Q: A tyrosine on a strand of this target, shikimate dehydrogenase (AroE) from Nitrososphaerota, meets two leucines of a 77-residue minibinder. What surrounds it?

The target: MTSTYAVIGDPIDHSLSPNIHNAAFRSLNLDCTYIGYRIPKGELSAGIEALKTIKIAGFNVTIPHKIEMIKYLDVLDENCNLIGAVNTVSNDNGVLKGYNTDMIGFLDPIKKEI

The starting binder: SEKEEVKELIEEIKDFFDLVVILAKSSSKLKEILLVFYAWLAEIDESQFSEESKSILKESINKRIDELKEMIEKLEQ

Predicted starting complex, target first:
């Protein structure tokens, strides 16, 4: 099964990340793809439906969508609730969970749950 | 500028790392991610970045490699 990841925002066209990530995936023969997906302000709802349609595994969120994204999420991680902004979204069979990974010590709770 | 490219790439490395760690559900998946970060070290070595920029980028990538190794070790204990 192909795993697709994305970074969304506006602008997004200048991101170097997809080229480097995809080169690594190809060199390892991993069936994974990383895409940059430009979503203008005001078009977030349609952009999220497109991501769900392609069954995105998860995505990073950049300007201008970090705050507005919250209203489209099913579950918010504790840090995301505290900050009121999202930079990472997981998709577990259509259930979208938001995270904010900019806080010091974010990974310590995740390490316990793994 | 190259300096700005390096700063952006460091941020993208961190953001991707956080995403895939959140998505990982097993040590097997974390090991796949570890291999991706090793492949990035090779890509950086073959890039046209200056030696100073390569050093900075590899330091950021090696930090994530060390974190992945720690997570894998704890999960398999």
């Amino acid at each position: 099964m192909t795993s697709t990841y994305a970074v969304i925002g506006d602008p997004i066209d200048h991101s170097l990340s997809p080229n480097i990530h995809n080169a690594a995936f190809r060199s390892l023969n991993l069936d994974c793809t990383y895409i940059g997906y430009r979503i203008p302000k005001g078009e977030l709802s349609a952009g999220i439906e497109a991501l769900k349609t392609i069954k995105i595994a998860g995505f990073n969120v950049t300007i201008p969508h970090k705050i507005e994204m919250i209203k489209y999420l099913d579950v918010l991680d504790e840090n995301c609730n505290l900050i009121g902004a999202v930079n990472t979204v997981s998709n577990d069979n259509g259930v979208l969970k938001g995270y904010n990974t900019d806080m010091i010590g974010f990974l310590d709770p995740i390490k316990k749950e793994i | 500028s190259e300096k700005e490219e390096v700063k952006e790439l460091i941020e993208e490395i961190k953001d991707f790392f956080d995403l895939v760690v959140i998505l990982a559900k097993s040590s097997s998946k974390l090991k796949e991610i570890l291999l991706v970060f090793y492949a990035w070290l090779a890509e950086i070595d073959e890039s046209q970045f200056s030696e100073e920029s390569k050093s900075i980028l590899k330091e950021s990538i090696n930090k994530r490699i060390d974190e992945l190794k720690e997570m894998i070790e704890k999960l398999e204990q």

A: That is target Tyr5, and binder Leu19 and Leu23 lie across it and the neighbouring sheet. They belong to the binder's first helix, while its second helix rests along the target's Ile20 to Leu30. Every structure and binding effect here is predicted by computer, not measured.

Q: Suppose Glu8Lys is introduced into the binder. What happens to predicted binding?

A: Probably little. Glu8, in the first helix, has no steady contact, and lysine only grazes target His14 and Ser15. The starting design remains the running best.

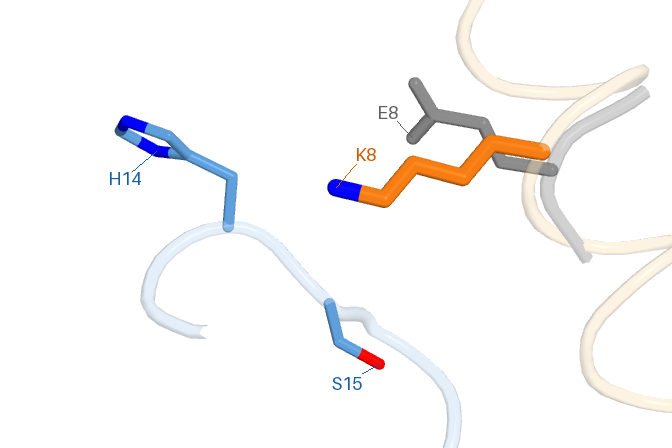
Glu8Lys beside target His14 and Ser15, with the old side chain gray, the new one orange and target residues blue. Dashes in these pictures mark polar contacts in a single prediction; only those that persist from model to model count as bonds in the text.

Q: Is the Glu12Leu, Phe16Tyr, Phe17Lys mutant predicted to bind more weakly than the running best, or more strongly?

A: More weakly, by prediction. In the first helix, Glu12 hydrogen-bonds to target Ser15 and Ser17, Phe16 nestles against target His21, Phe25 and Tyr34, and Phe17 brushes target Leu107. The mutant cannot be placed reliably, so lost hydrogen bonds or an awkward hydroxyl are only possible causes.

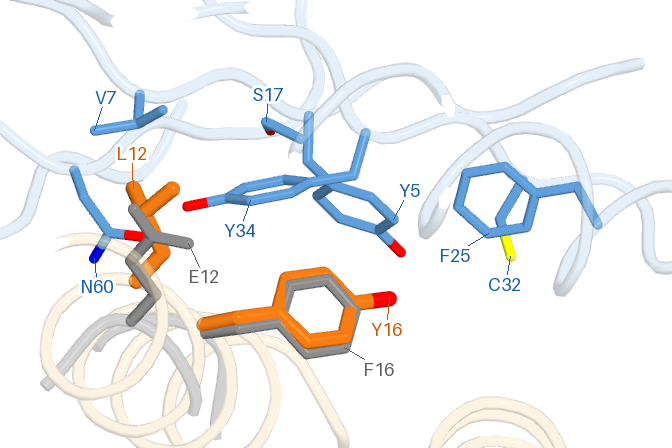
Phe16Tyr and Glu12Leu, with target residues including Ser17, Phe25 and Tyr34.

Q: Describe the consequence of Phe16Ile, Leu35Phe and Val36His.

A: Decline, and a steep one in the prediction. The Phe16 ring goes, and two second-helix contacts change: Leu35 with target Leu28, and Val36 with target Phe25 and Leu28. Polar histidine may suit that greasy patch poorly, but no dependable complex emerges and no substitution can be singled out.

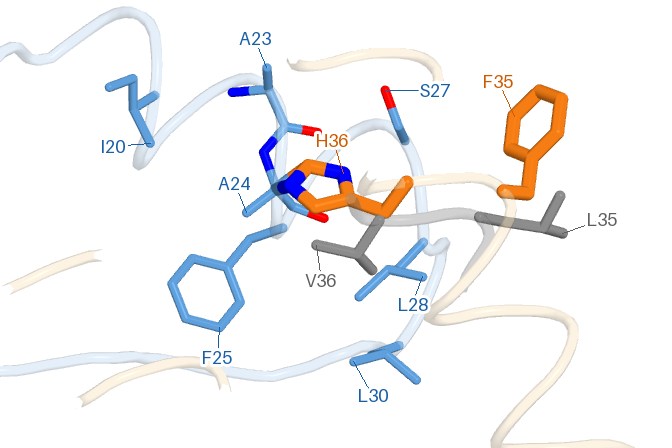
Val36His and Leu35Phe near target Ala24, Phe25, Leu28 and Leu30.

Q: Which direction does binding move with Leu23Gly?

A: Downward, as modelled. Leu23 covers target Tyr5, Ala57 and Ser90. The mutant's placement is uncertain, but glycine has no side chain to fill that space and may also loosen the helix.

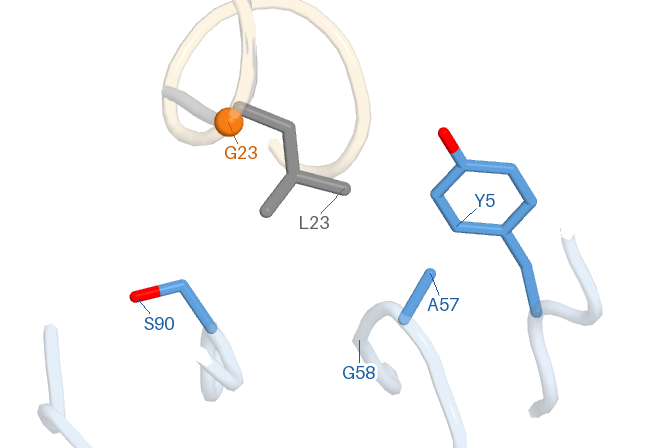
Leu23Gly with target Tyr5, Ala57, Gly58 and Ser90.

Q: Assess whether Glu43Ile damages binding.

A: It doesn't; predicted binding improves. Glu43, in the second helix, hardly reaches target Ala23, whereas isoleucine settles against both Ala23 and Ala24. Their methyl groups presumably favor a hydrocarbon neighbour over a charge. This mutant becomes the running best.

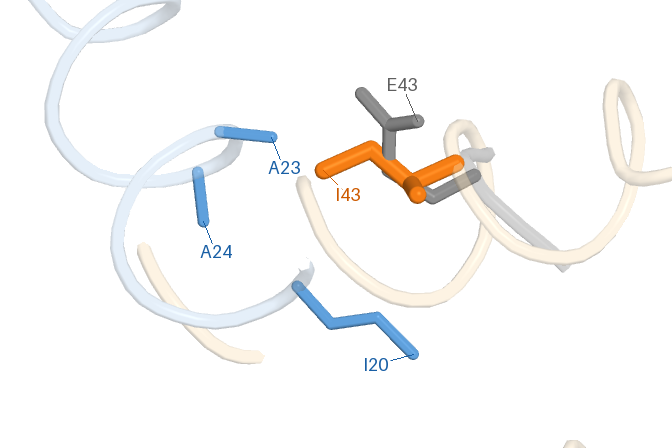
Glu43Ile with target Ile20, Ala23 and Ala24.

Q: Suppose Leu23Lys is added. What happens?

A: Binding is expected to weaken. Lysine hydrogen-bonds to the target backbone at Ala57 and Asn91 and forms a salt bridge with Asp92, but gives up leucine's packing against Tyr5 and Ser90. Binder Leu19 also loses target Asn60, and binder Ile22 loses target Thr88. Here the polar gains apparently fail to repay the lost packing.

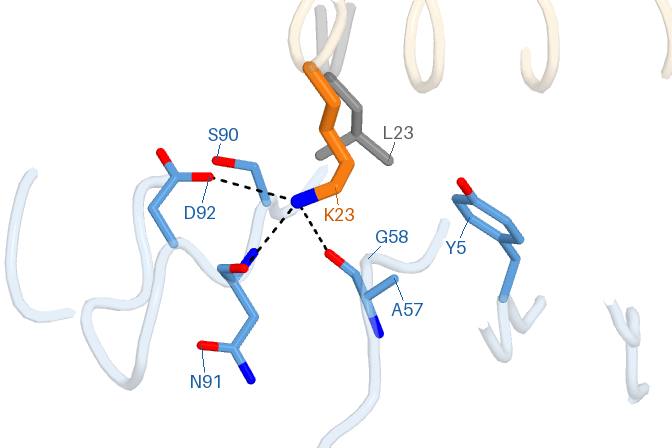
Leu23Lys near target Tyr5, Ala57, Ser90, Asn91 and Asp92.

Q: Is the binder expected to be weaker or stronger with Val20Ile?

A: Probably neither; the two are computed to be roughly equal. This first-helix valine leans on target Tyr5, and isoleucine only skims it, which suggests a minor contact. Valine stays.

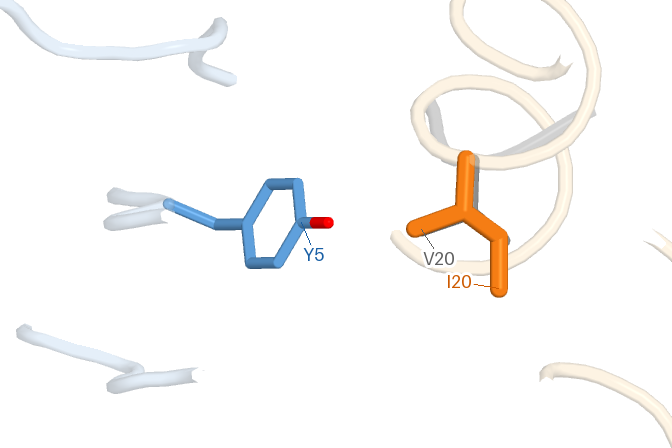
Val20Ile beside target Tyr5.

Q: Sum up the effect of Glu12Gln, Phe16Leu and Lys29Arg.

A: A large predicted decline. Gln12 loses the hydrogen bond to target Ser17. Binder Leu16 keeps target His21 and Tyr34 but misses Tyr5 and Phe25, and binder Lys14 loses its bond to the target's Thr101 backbone. Arg29, in the second helix, gains a hydrogen bond to target Tyr5. An underfilled aromatic pocket is plausible, though the substitutions aren't separated.

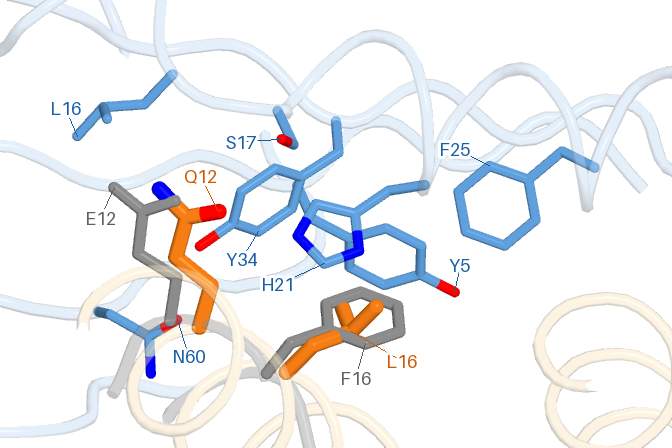
Phe16Leu and Glu12Gln near target Tyr5, Ser17, His21, Phe25 and Tyr34.

Q: Which way does binding go with Glu32Lys?

A: Nowhere; the prediction stays flat. Glu32, in the second helix, rests on target Leu30, and lysine finds no lasting partner, so that contact seems dispensable. The running best is unchanged.

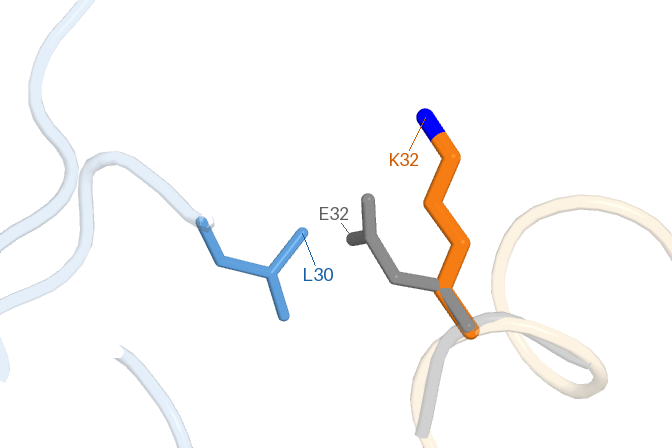
Glu32Lys beside target Leu30.

Q: Does Leu75Val damage binding?

A: It doesn't; modelled binding is stable. Leu75, in the third helix, sits against target Ile114, which the shorter valine scarcely reaches. That contact appears to add little, and leucine is retained.

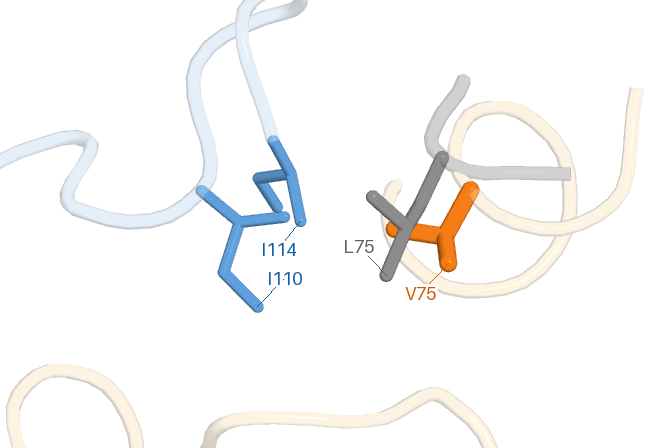
Leu75Val with target Ile110 and Ile114.

Q: Suppose Phe17Leu, Ala39Gly and Met71Leu go in together. What follows?

A: Predicted binding weakens. Each helix gives something up: Phe17 its contact with target Leu107, Ala39 with target Ala24 and Leu28, and Met71 with target Lys111. Binder Leu19 and Glu32 also part from target Asn60 and Leu30, respectively. The cost may be cumulative.

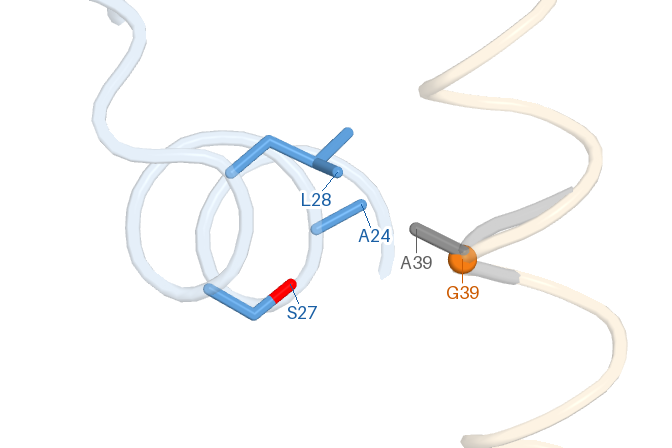
Ala39Gly with target Ala24, Ser27 and Leu28.

Q: Is the Leu23Lys, Ile33Phe, Trp40Leu mutant expected to bind more weakly or more strongly?

A: Much more strongly, by prediction, and it becomes the running best. In the second helix, Leu40 gives up tryptophan's hydrogen bond to the target's Ile20 backbone, still packs against Ile20 and His21, and adds Ala24. Phe33 brushes target Tyr5, where Ile33 has no steady contact. Lys23 again bonds to target Ala57, Asn91 and Asp92, now keeping Ser90.

Binder Ile13 gains target Ile20, while binder Leu19, Val20 and Ile22 lose target Asn60, Tyr5 and Thr88, respectively. Since Leu23Lys alone is unfavorable, its companions matter. Perhaps the smaller Leu40 lets the helices seat better, but nothing isolates that effect.

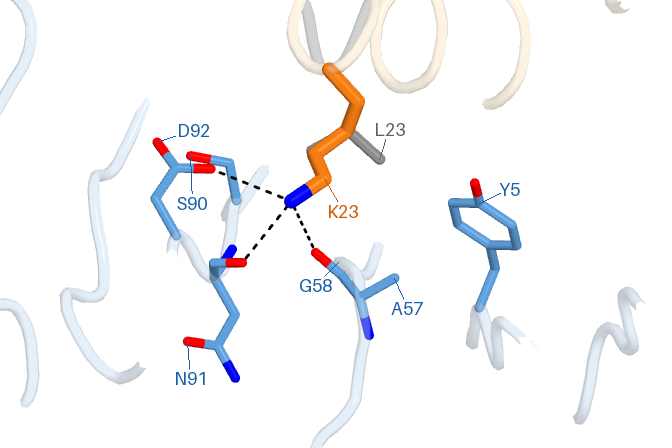
Leu23Lys among target Tyr5, Ala57, Ser90, Asn91 and Asp92.

Q: What comes of Leu9Phe?

A: Decline, and the computed drop is large. Either side chain at this first-helix position touches target Leu16 and Ile20, but binder Ile13 loses its contact with Ile20. The ring may wedge the helix away, although the contacts hardly explain so big a fall.

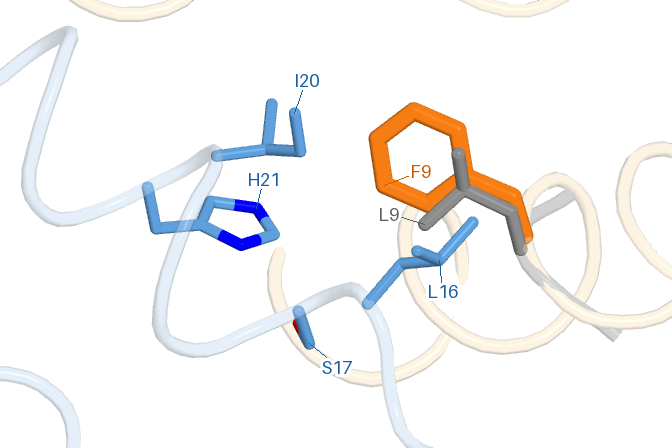
Leu9Phe with target Leu16, Ser17, Ile20 and His21.

Q: Which direction does binding move with Ser47Met?

A: Upward, in the model. Ser47, in a loop, has no steady partner, while methionine reaches target Ile20, probably extending the nonpolar cover around it. Binder Leu9 gains target Ser17 and the Phe16 backbone bonds to target Asn60, though Glu12 loses its bond to the target's Ser17 backbone. This mutant is now the running best.

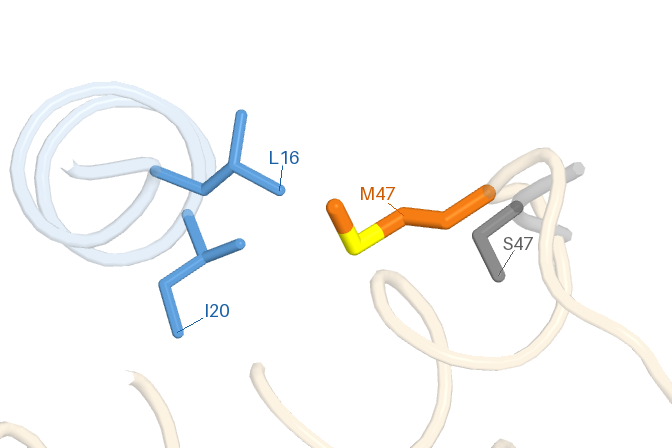
Ser47Met with target Leu16 and Ile20.

Q: Assess whether Glu70Lys harms binding.

A: It doesn't; predicted binding holds steady. Neither residue at this third-helix position engages the target consistently, which probably explains why reversing the charge matters little. Glutamate stays.

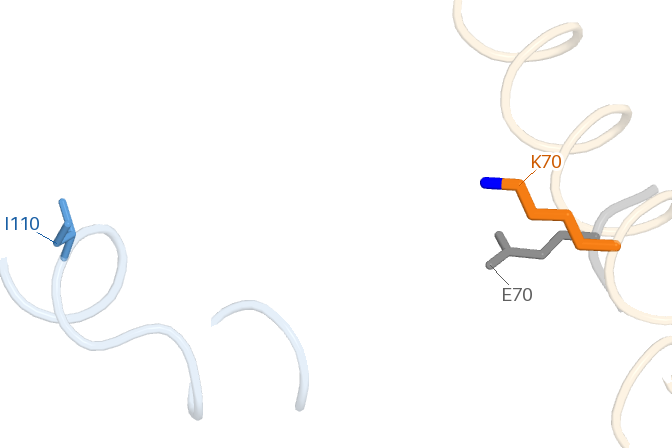
Glu70Lys with target Ile110.

Q: Suppose Leu35Lys is introduced. What happens?

A: Little change is expected. Both residues lie against target Leu28, so lysine's hydrocarbon stem can apparently stand in for leucine. The substitution is not carried forward.

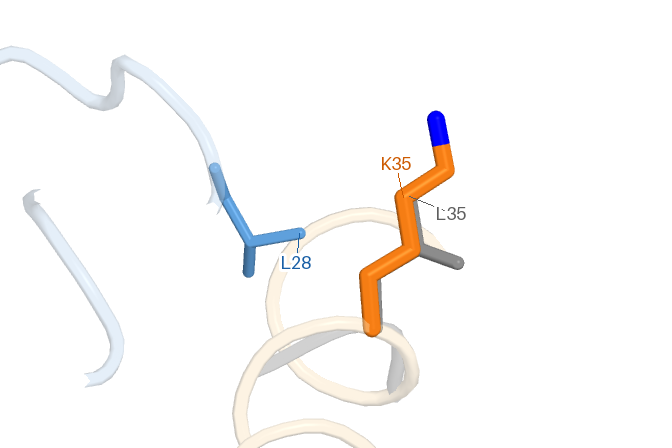
Leu35Lys beside target Leu28.

Q: Which design is best overall?

A: The one carrying Leu23Lys, Ile33Phe, Trp40Leu, Glu43Ile and Ser47Met. It is predicted to bind far better than the start, and its interface is modelled with confidence.

Its sequence: SEKEEVKELIEEIKDFFDLVVIKAKSSSKLKEFLLVFYALLAIIDEMQFSEESKSILKESINKRIDELKEMIEKLEQ

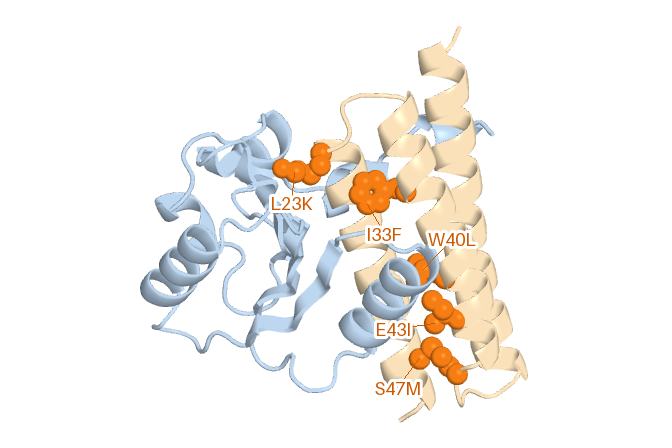
The final complex, with the target pale blue, the binder pale orange and side chains that differ from the start as orange spheres.

Q: So what does this target want from a binder?

A: The predictions favor nonpolar side chains of moderate size around the target's Ile20, Ala23 and Ala24, supplied by binder Leu9, Ile13, Leu40, Ile43 and Met47, with the small Ala39 alongside. The best design also keeps Phe16 among the target's aromatic rings, Leu19 on the sheet, Val36 against target Phe25 and Leu28, and hydrogen bonds from Glu12 to target Ser15 and from Lys14 and Asp18 to target Thr101. Binder position 23 takes leucine for packing, or lysine reaching target Asp92, though lysine is favored only in the company of Phe33 and Leu40.

The single substitutions at binder positions 8, 20, 32, 35, 70 and 75 make little computed difference. The predictions disfavor phenylalanine at 9 and glycine at 23. They also counsel against replacing Glu12 or Phe16, putting histidine at 36 or trimming Ala39 to glycine, although that evidence comes only from combined substitutions.